# Nanobody design against Salisediminibacterium dephospho-CoA kinase

Target sequence (dephospho-CoA kinase, possibly a single domain): MIIGLTGGIGTGKSTVSKMMRGFDWVVVDADVIARQVVEPHEPAFEAIVEAFGDDIVSEETGTINREKLGRIVFDDEEKRERLNSIVHPAVREAMKAEAEEAKDYGAEVVVMDIPLLIESDLFHMVERTVLVYAPEEQQIERVMERNGLTEDEVRARLRAQLPIEEKKQRVDDVIDNSGSLEELEAEVSAYVETIHNLLA

Starting nanobody (VHH, 114 residues): QVQLQESGGGLVQAGGSLRLSCAASGSLSNVFEMGWYRQAPGKQREFVAISIRGRTGYAGSVKGRFTISRDNAKNTVYLQMNSLEPEDTAVYYCNVGFEWGSYWGQGTQVTVSA

The two are predicted to dock like this:
């Protein structure tokens, strides 16, 4: 079974992801994959170099010079769209390939950790979705404490995502992180048991 | 090369208005995050205003007096500052961020006299 794990800013999704690994669930991390697909000799790396020329490759490291590429695509929307049309599909294909490989090696559950799963309309990549939930006021408090941001800045950033209560309505399952760490561990353990019973 | 350039600062009396501009080197039609920050002498840089995907937010001290906006045809971010107070005196910086980068302007001085 392939499960999409998502959340919102300040909901504690990374903590849940770590706990899921403790139950021998394989976790495929979208942010890690995004870095890997543009490494030298990857198909997306070659496509980027073909599209933007060798000048965006660091002679020192042989990798994409992200600062240089960033400036190019900041200056030109058409080039920005071209870059995204190369990178975004490559990430999705690599995540699917890692999930299939894990299943071929006997994983019963593979978790695709996708921060913006709902906003990016990526439901087609997974069989079931789970949201790591916290009430909005707890999201705000946690981000303010963790990142040293003002309440106004945190609220503006929350508005850039779907509200957590709306996300809750769009997923199959919810892991509630409104309580203590011990309560979260119980929530994750119960969810793992629920999924294993569905597979039985 | 300069990605963002602020302008429109200056000296103004308390109660006055200024409009700051931030000219971007490229198109803003696909830019996700834009913001204004300020730094008074001897103080830390502080948040003023942000626009993310058409939603705006403001620091409590400027709410109702300042408005962030953009003109995509001119590749420009604005900060309209009304009812200015001496405490608004600072260097104002614009910031633009997206998936492939984040850029700061060089700043423009705003001075509000009593």
């Amino acid at each position: 079974m392939i499960i999409g794990l998502t959340g919102g800013i300040g909901t504690g999704k990374s903590t849940v992801s770590k706990m899921m690994r403790g139950f021998d669930w394989v976790v495929v991390d979208a942010d890690v994959i995004a870095r890997q697909v543009v490494e030298p000799h990857e198909p997306a790396f070659e496509a980027i170099v073909e599209a933007f020329g060798d000048d965006i490759v660091s002679e020192e490291t042989g990798t994409i010079n992200r600062e240089k590429l960033g400036r190019i695509v900041f200056d030109d929307e058409e080039k920005r769209e071209r870059l995204n049309s190369i990178v975004h599909p490559a990430v999705r294909e690599a995540m699917k390939a890692e999930a299939e490989e894990a299943k071929d090696y006997g994983a019963e559950v593979v978790v695709m950790d996708i921060p913006l799963l709902i906003e990016s309309d990526l439901f087609h990549m997974v069989e079931r979705t789970v949201l790591v939930y916290a009430p909005e006021e707890q999201q705000i408090e946690r981000v303010m404490e963790r990142n040293g941001l003002t309440e106004d800045e945190v609220r503006a950033r929350l508005r850039a995502q779907l509200p957590i209560e709306e996300k809750k309505q769009r997923v199959d399952d919810v892991i509630d992180n409104s309580g203590s760490l011990e309560e979260l561990e119980a929530e994750v353990s119960a969810y793992v048991e629920t999924i294993h019973n569905l597979l039985a | 090369q300069v990605q963002l350039q602020e302008s429109g600062g200056g000296l103004v009396q308390a109660g006055g208005s200024l409009r700051l501009s931030c000219a971007a080197s490229g198109s803003l039609s696909n830019v996700f995050e834009m913001g204004w920050y300020r730094q008074a002498p001897g103080k830390q840089r502080e948040f003023v205003a942000i626009s993310i995907r058409g939603r705006t937010g403001y620091a409590g001290s400027v709410k109702g007096r300042f408005t962030i906006s953009r003109d995509n045809a001119k590749n420009t971010v604005y900060l309209q500052m009304n009812s200015l107070e001496p405490e608004d005196t600072a260097v104002y910086y614009c910031n633009v961020g997206f998936e492939w980068g984040s850029y700061w302007g060089q700043g423009t001085q705003v001075t509000v006299s009593a």

The site on the target had two main parts. One was a helical face running from Arg66 to His88, where hydrophobic residues such as Val73, Phe74 and Leu83 lay among charged ones. The other was a helix from Asp152 to Ala160 with the loop after it, and Leu116 and Glu119 also bordered the site. The starting nanobody met the first part mainly with CDR3 and its N-terminal framework, and the second with CDR2 and nearby residues.

Every effect reported here rests on a computer's assessment of a predicted complex, so neither structures nor outcomes were measured. Residues are numbered sequentially along each chain, without an antibody numbering scheme. All mutations were in the binder, and each candidate was built on and compared with the best design so far, initially the starting nanobody.

Candidate 1. S29I/I52Q/Y58Q was predicted to bind far worse than the start. The binder's Ile52, in CDR2, had packed against target Arg157 and Ala160, while Ser29 in CDR1 and Tyr58 in CDR2 had only grazed the target. The candidate could not be placed reliably, so its new contacts were unknown. A polar glutamine may have suited the small hydrophobic contact at Ala160 poorly, but the three mutations could not be separated.

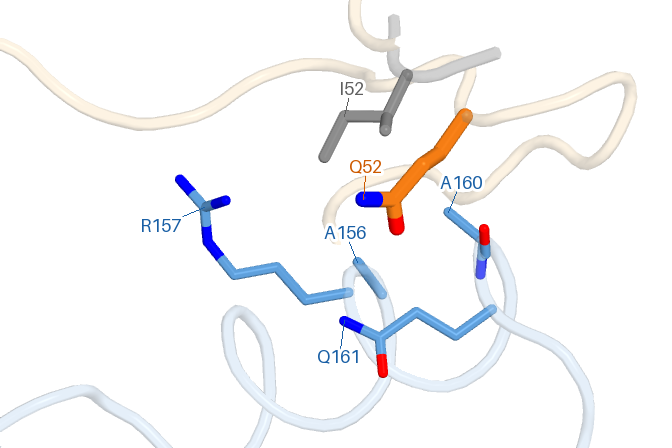
I52Q beside target Ala156, Arg157, Ala160 and Gln161, with the old side chain in gray, the new one in orange and target residues in blue. These views use one predicted model apiece and draw its polar contacts as dashes; the text follows the consensus of the predictions, so the two can differ.

Candidate 2. R53D, a charge reversal in CDR2, was computed to be strongly unfavorable and left no dependable binding pose. The arginine had only brushed target Leu116 and Ala160, which did not explain so large a loss. One possibility is that a negative charge was unwelcome at a site that also included the target's acidic Glu119.

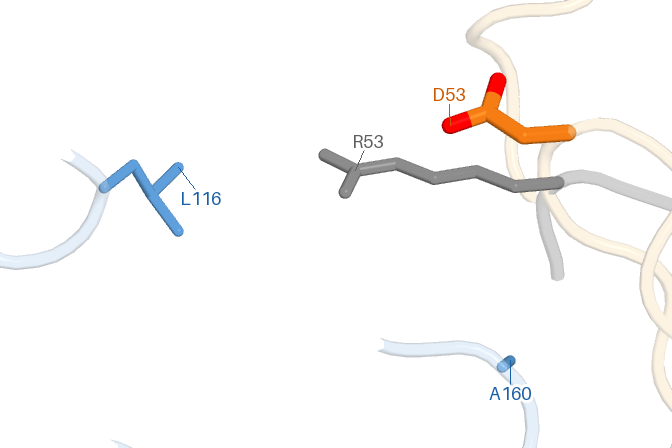
R53D with target Leu116 and Ala160.

Candidate 3. With S27N/Y103L, the nanobody was expected to be a much weaker binder, and its position on the target became uncertain. Its Tyr103, in CDR3, had packed on target Arg71 and Phe74 and hydrogen-bonded to the backbone of Gly70 and Arg71. Leucine offers neither a flat ring nor a hydroxyl. That made it the likelier cause, although Ser27 in CDR1, which lightly touched target Phe74, Asp75, Glu77 and Arg80, may also have mattered.

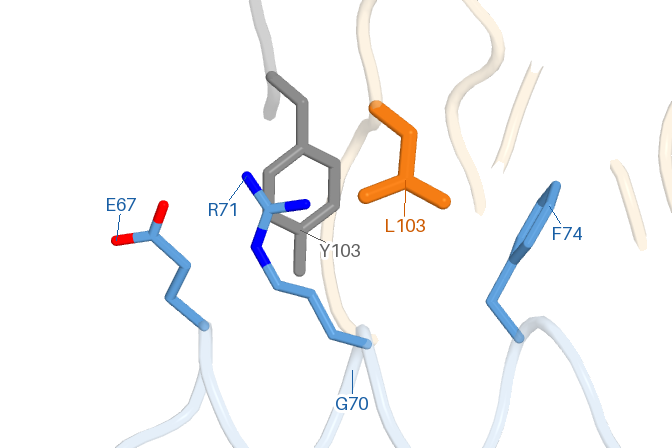
Y103L with target Glu67, Gly70, Arg71 and Phe74.

Candidate 4. Y103Q alone was predicted to bind far worse, again without a trustworthy pose. Glutamine can form hydrogen bonds, but it cannot reproduce the broad ring that had lain against target Arg71 and Phe74. Hydrogen-bonding ability by itself therefore seemed insufficient at this position.

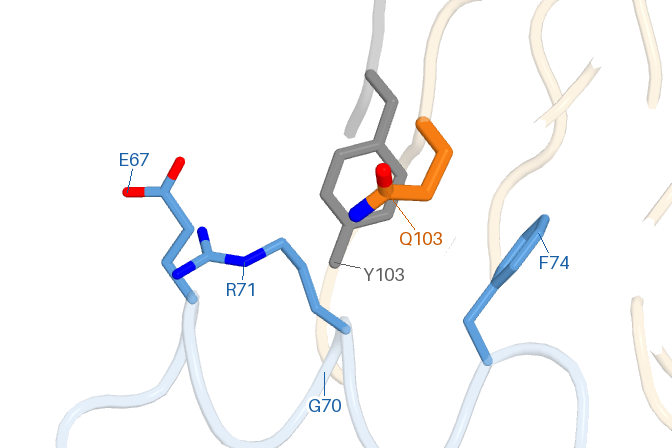
Y103Q with target Glu67, Gly70, Arg71 and Phe74.

Candidate 5. The CDR3 mutation F98M was computed to be highly unfavorable. The binder's Phe98 had packed against target Gly70, Val73, Phe74 and Arg80, and with methionine no convincing complex emerged. Since methionine is also hydrophobic, this patch probably called for the size and rigid shape of the ring.

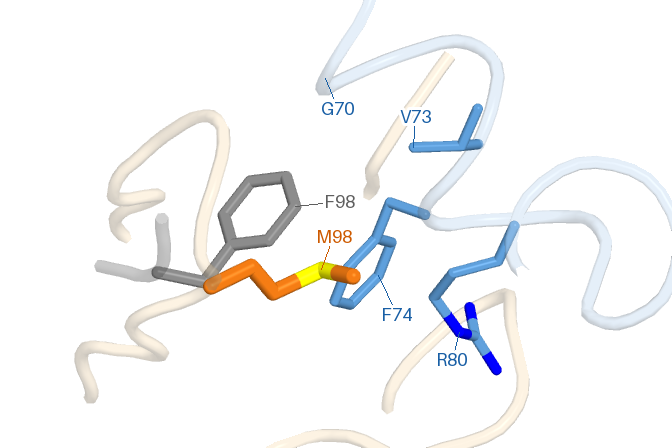
F98M with target Gly70, Val73, Phe74 and Arg80.

Candidate 6. E33Q/Y58E/Y103F was predicted to bind better and became the best design so far. The binder's Phe103 lost the tyrosine's hydrogen bonds but packed on target Gly70, Arg71 and Phe74, suggesting that the ring mattered more than the hydroxyl. In CDR1, Gln33 gave up the salt bridge that Glu33 had made with target Arg157 and kept only a faint contact. Position 58 moved from grazing the target's acidic Asp152 to grazing Ala156 and the basic Arg159, a reasonable neighbor for a glutamate. No single mutation could be credited, and all three were carried forward.

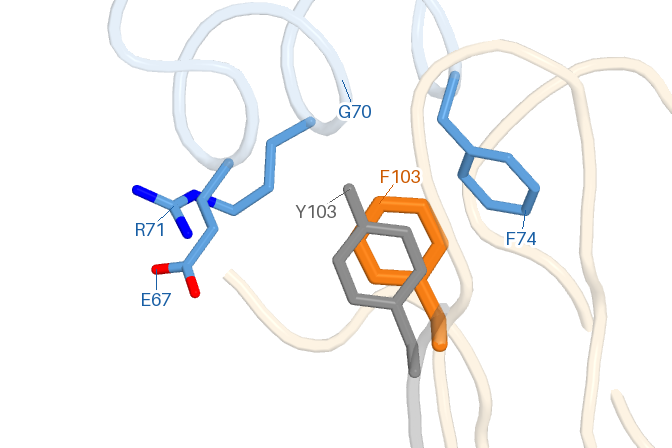
Y103F with target Glu67, Gly70, Arg71 and Phe74.

Candidate 7. T56L/G57K, in CDR2, was expected to be a far weaker binder and could not be placed with confidence. Both original residues had lightly touched target Arg159, and the binder's Gly57 had also been near Ala156. Lysine may have crowded the target helix, brought a positive charge too near Arg159, or removed backbone freedom that glycine supplied. The leucine may have contributed as well.

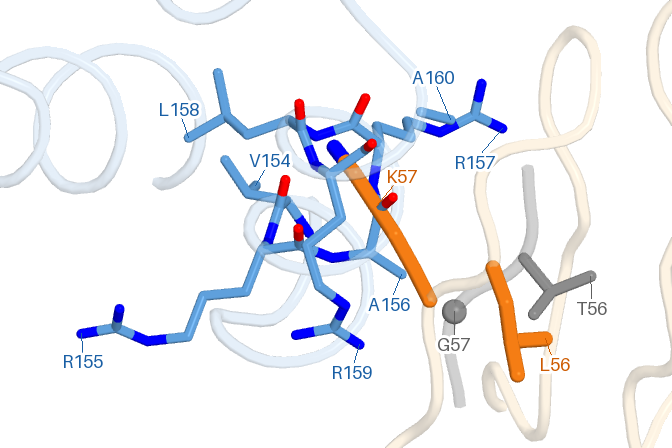
G57K and T56L laid onto the earlier design's pose, with target residues Val154 through Ala160.

Candidate 8. V31T, in CDR1, was computed to be favorable and was kept in the best design so far. Neither valine nor the similarly shaped, more polar threonine made a lasting contact with the target. The contacts thus left the gain unexplained, though an effect on the loop's shape was possible.

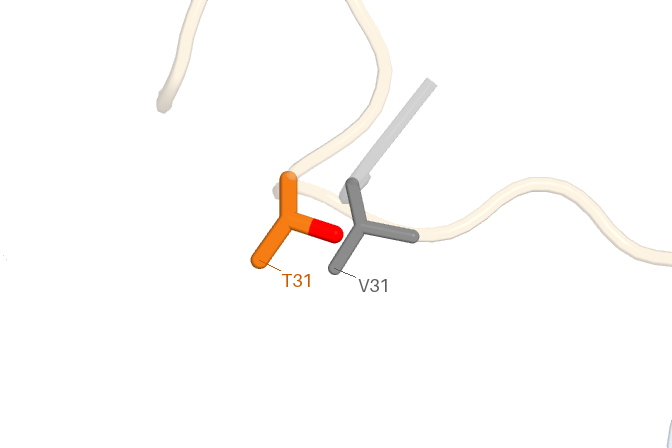
V31T, with no target residue close enough to be drawn.

Candidate 9. The neighboring mutation N30S was predicted to bind worse. Neither side chain steadily touched the target, yet contacts disappeared elsewhere. The binder's Gln3 and Ser27 lost their hydrogen bonds to target Asp75 and Glu77, respectively, and its Trp100 no longer packed on target Val73. Asn30 may have helped hold CDR1 in a shape that supported those contacts.

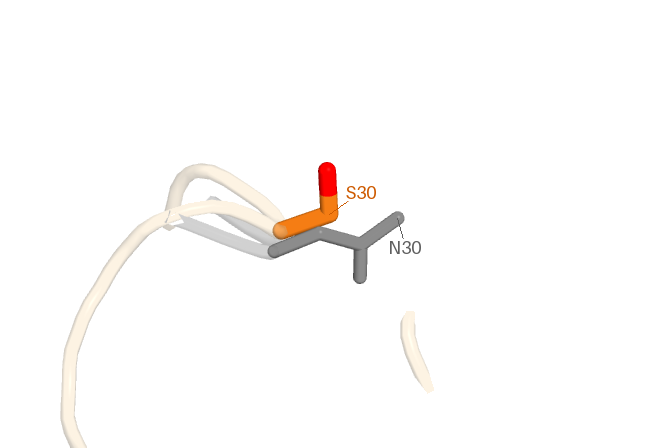
N30S, with no target residue near enough to be shown.

Candidate 10. For G26E/T56I/V96Y, the computed effect was strongly unfavorable. In CDR1, Glu26 packed on target Asp75 and formed a backbone hydrogen bond with it, where glycine had made little contact, but this also put two acidic residues together. In CDR3, Tyr96 packed on target Phe74 as valine had, and Ile56 in CDR2 remained marginal. The binder gained packing from Val2 to target Phe74 and from Phe47 to target Asp152, while its Gln3 lost hold of Arg71, Phe74 and Asp75. Added bulk or charge around target Phe74 and Asp75 may have displaced the nanobody's N-terminus.

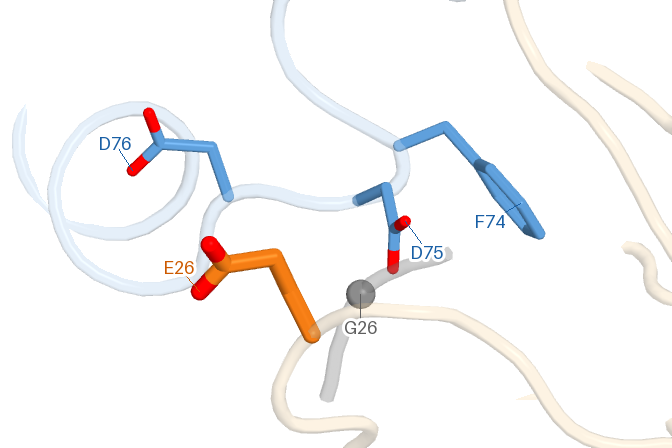
G26E with target Phe74, Asp75 and Asp76.

Candidate 11. T56I/F98V was expected to be a much weaker binder, with no reliable pose. The binder's Thr56 had only skimmed target Arg159 and Ala160, whereas valine at 98 was probably too short to cover the patch formed by target Gly70, Val73, Phe74 and Arg80. That reading agreed with F98M, although a cost from T56I could not be excluded.

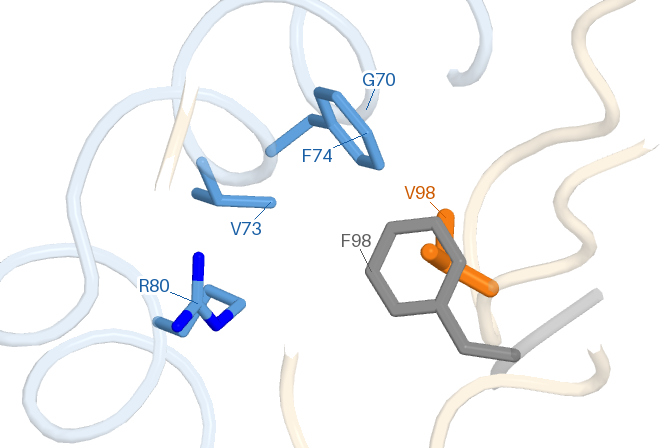
F98V with target Gly70, Val73, Phe74 and Arg80.

Candidate 12. The CDR1 pair S27P/Q33E was predicted to bind worse. The binder's Ser27 had by then been hydrogen-bonding to target Glu77 and, through its backbone, to Arg80. Proline, which has no hydroxyl or backbone NH, kept only the packing on Glu77. The binder's Gln3 also lost target Arg71 and Asp75, and its Leu4 lost Phe74. Glu33 restored the salt bridge to target Arg157, but any benefit apparently did not cover these losses.

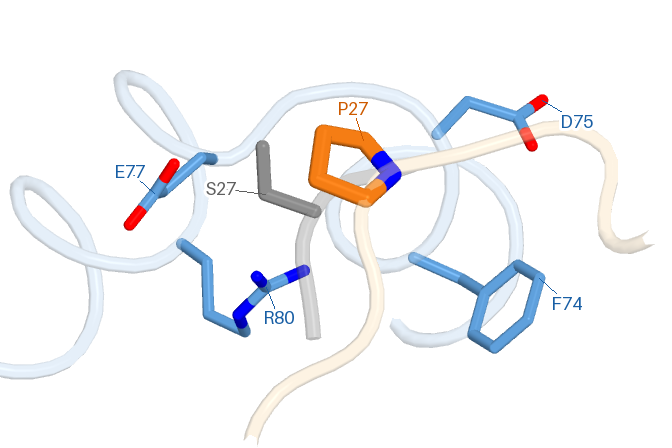
S27P with target Phe74, Asp75, Glu77 and Arg80.

Candidate 13. M34V/A59L was expected to be a stronger binder and became the best design so far. In CDR2, Ala59 had hardly reached target Asp152, while the longer leucine packed on both Asp152 and Glu153, plausibly against their carbon portions. Position 34, in CDR1, had no steady target contact before or after. Elsewhere, the binder's Leu28 gained packing on target Phe74, and its Arg55 on target Pro163. Leu59 offered the more direct explanation, but the mutations were tested only together and both were kept.

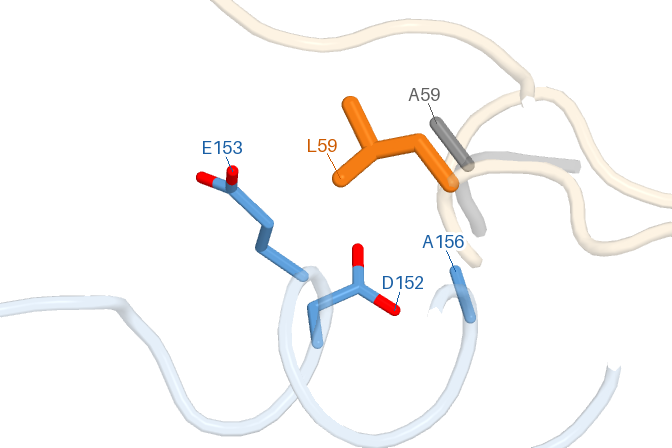
A59L with target Asp152, Glu153 and Ala156.

Candidate 14. S27Y/T56S/F98L was computed to be very unfavorable. The binder's Tyr27 still packed on target Glu77 but lost the serine's hydrogen bonds to Glu77 and Arg80. Leu98 reached only target Phe74, giving up Gly70, Val73 and Arg80, and Ser56 stayed peripheral. Although the binder's Phe103 gained contact with target Gly70, its Glu99 lost His88 and its Trp100 lost Val73. Both CDR1 and CDR3 appeared to have loosened their grip.

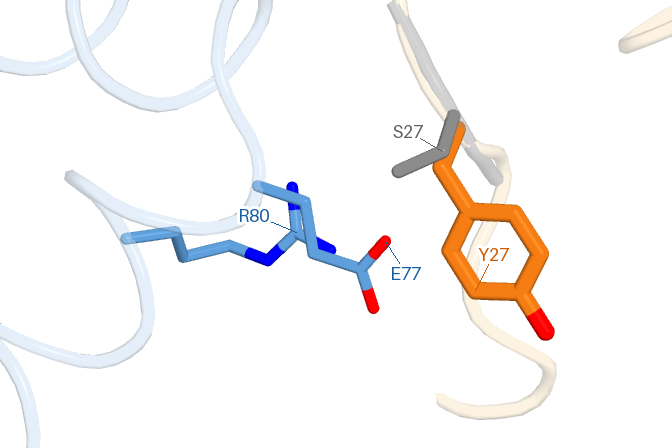
S27Y with target Glu77 and Arg80.

Candidate 15. Predicted binding was far worse for G26E/V96S/F103H, which had no well-defined pose. The binder's Val96 and Phe103 had both packed on target Phe74, and Phe103 also on Arg71. Serine and histidine are smaller and more polar than the residues they replaced, so they probably covered that surface less well. Glu26 also put a negative charge at a position bordering target Asp75. The share of each mutation was unknown.

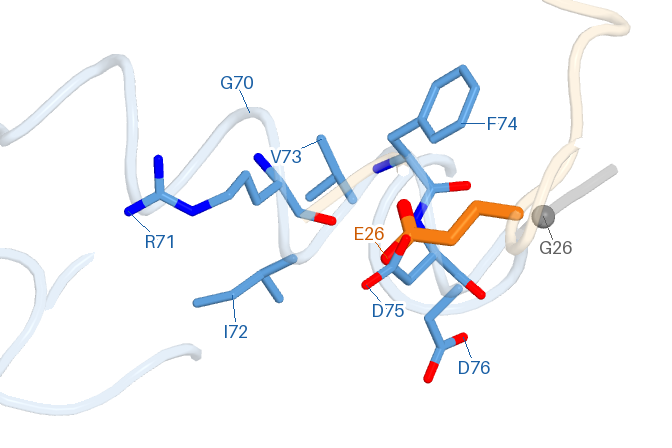
G26E laid onto the earlier design's pose, with target residues Gly70 through Asp76.

Candidate 16. On its own, the CDR3 mutation E99R was predicted to bind much worse. The binder's Glu99 had packed on and hydrogen-bonded to target His88, whereas arginine made only a backbone hydrogen bond to target Arg66. The binder's Trp100 also lost target Val73, and its Gln3 lost Arg71 and Asp75. A carboxylate can accept a hydrogen bond from histidine, and replacing it with a positive group near Arg66 may have shifted the loop.

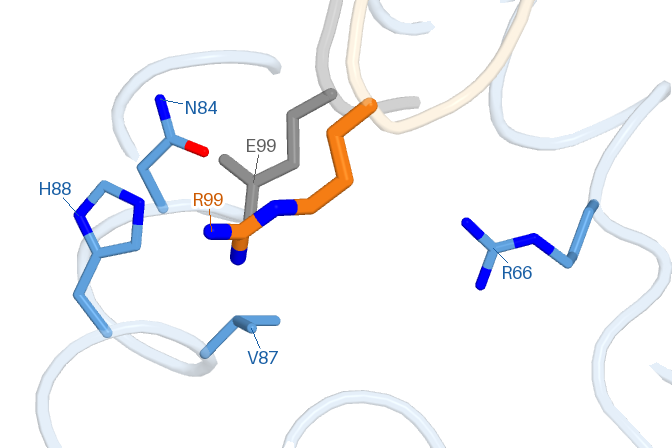
E99R with target Arg66, Asn84, Val87 and His88.

Candidate 17. L59S/E99N/F103L was expected to be a far weaker binder, and no dependable complex was obtained. It replaced the binder's leucine on target Asp152 and Glu153, its glutamate on His88, and its ring on Arg71 and Phe74. Each replacement was smaller and may have fallen short of its partner, but none could be blamed individually.

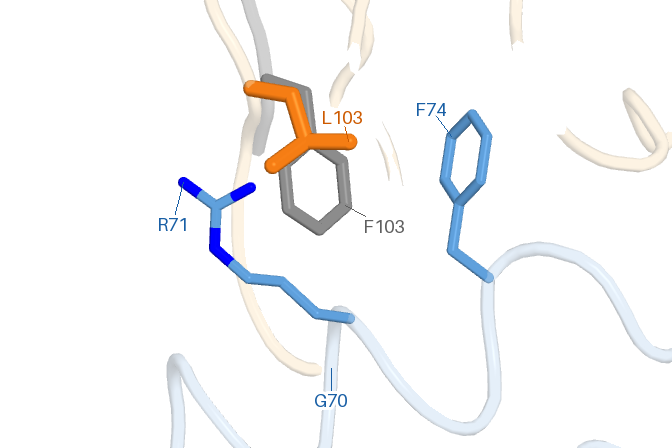
F103L with target Gly70, Arg71 and Phe74.

The best design overall was candidate 13, carrying V31T/E33Q/M34V/Y58E/A59L/Y103F. It was predicted to bind far better than the start, and its interface was modelled with confidence.

Final sequence: QVQLQESGGGLVQAGGSLRLSCAASGSLSNTFQVGWYRQAPGKQREFVAISIRGRTGELGSVKGRFTISRDNAKNTVYLQMNSLEPEDTAVYYCNVGFEWGSFWGQGTQVTVSA

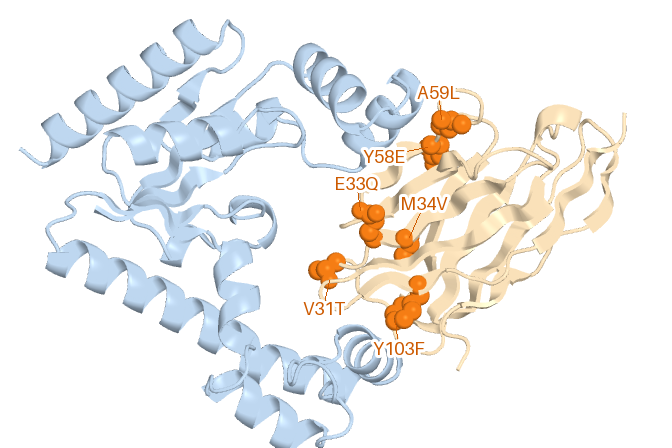
The whole final complex, with the target in pale blue, the binder in pale orange and the side chains that differ from the start as orange spheres.

On the first helical face, the predictions favored hydrophobic cover of target Phe74, which the binder surrounded with Gln3, Leu4, Ala24, Leu28, Phe32, Val96, Phe98 and Phe103. Phenylalanine was preferred at binder position 98, and a large aromatic ring at 103, where no hydroxyl was needed. The binder's Trp100 lay across target Arg66, Leu69, Val73, Leu83 and Val87 and hydrogen-bonded to Asn84, though it was never varied. Around this core, the favored designs had polar partners: Glu99 for target His88, a small Ser27 for Glu77 and Arg80, and Gln3 and Ser25 for Asp75.

On the second part of the site, the best design packed Leu59 on target Asp152 and Glu153, Ile52 on Ala160 and Arg53 on Glu119, with Arg55 reaching from Arg159 to Pro163. A salt bridge from binder position 33 to target Arg157 was dispensable. Away from the interface, the predictions favored Asn30 over serine and Thr31 over valine.

They argued most clearly against non-aromatic residues at binder positions 98 and 103 and against charge reversal at 53 or 99. Replacing Gly26, Ser27, Thr56, Gly57 or Val96 also went with weaker predicted binding, but only in combination with other mutations, so those warnings were less certain.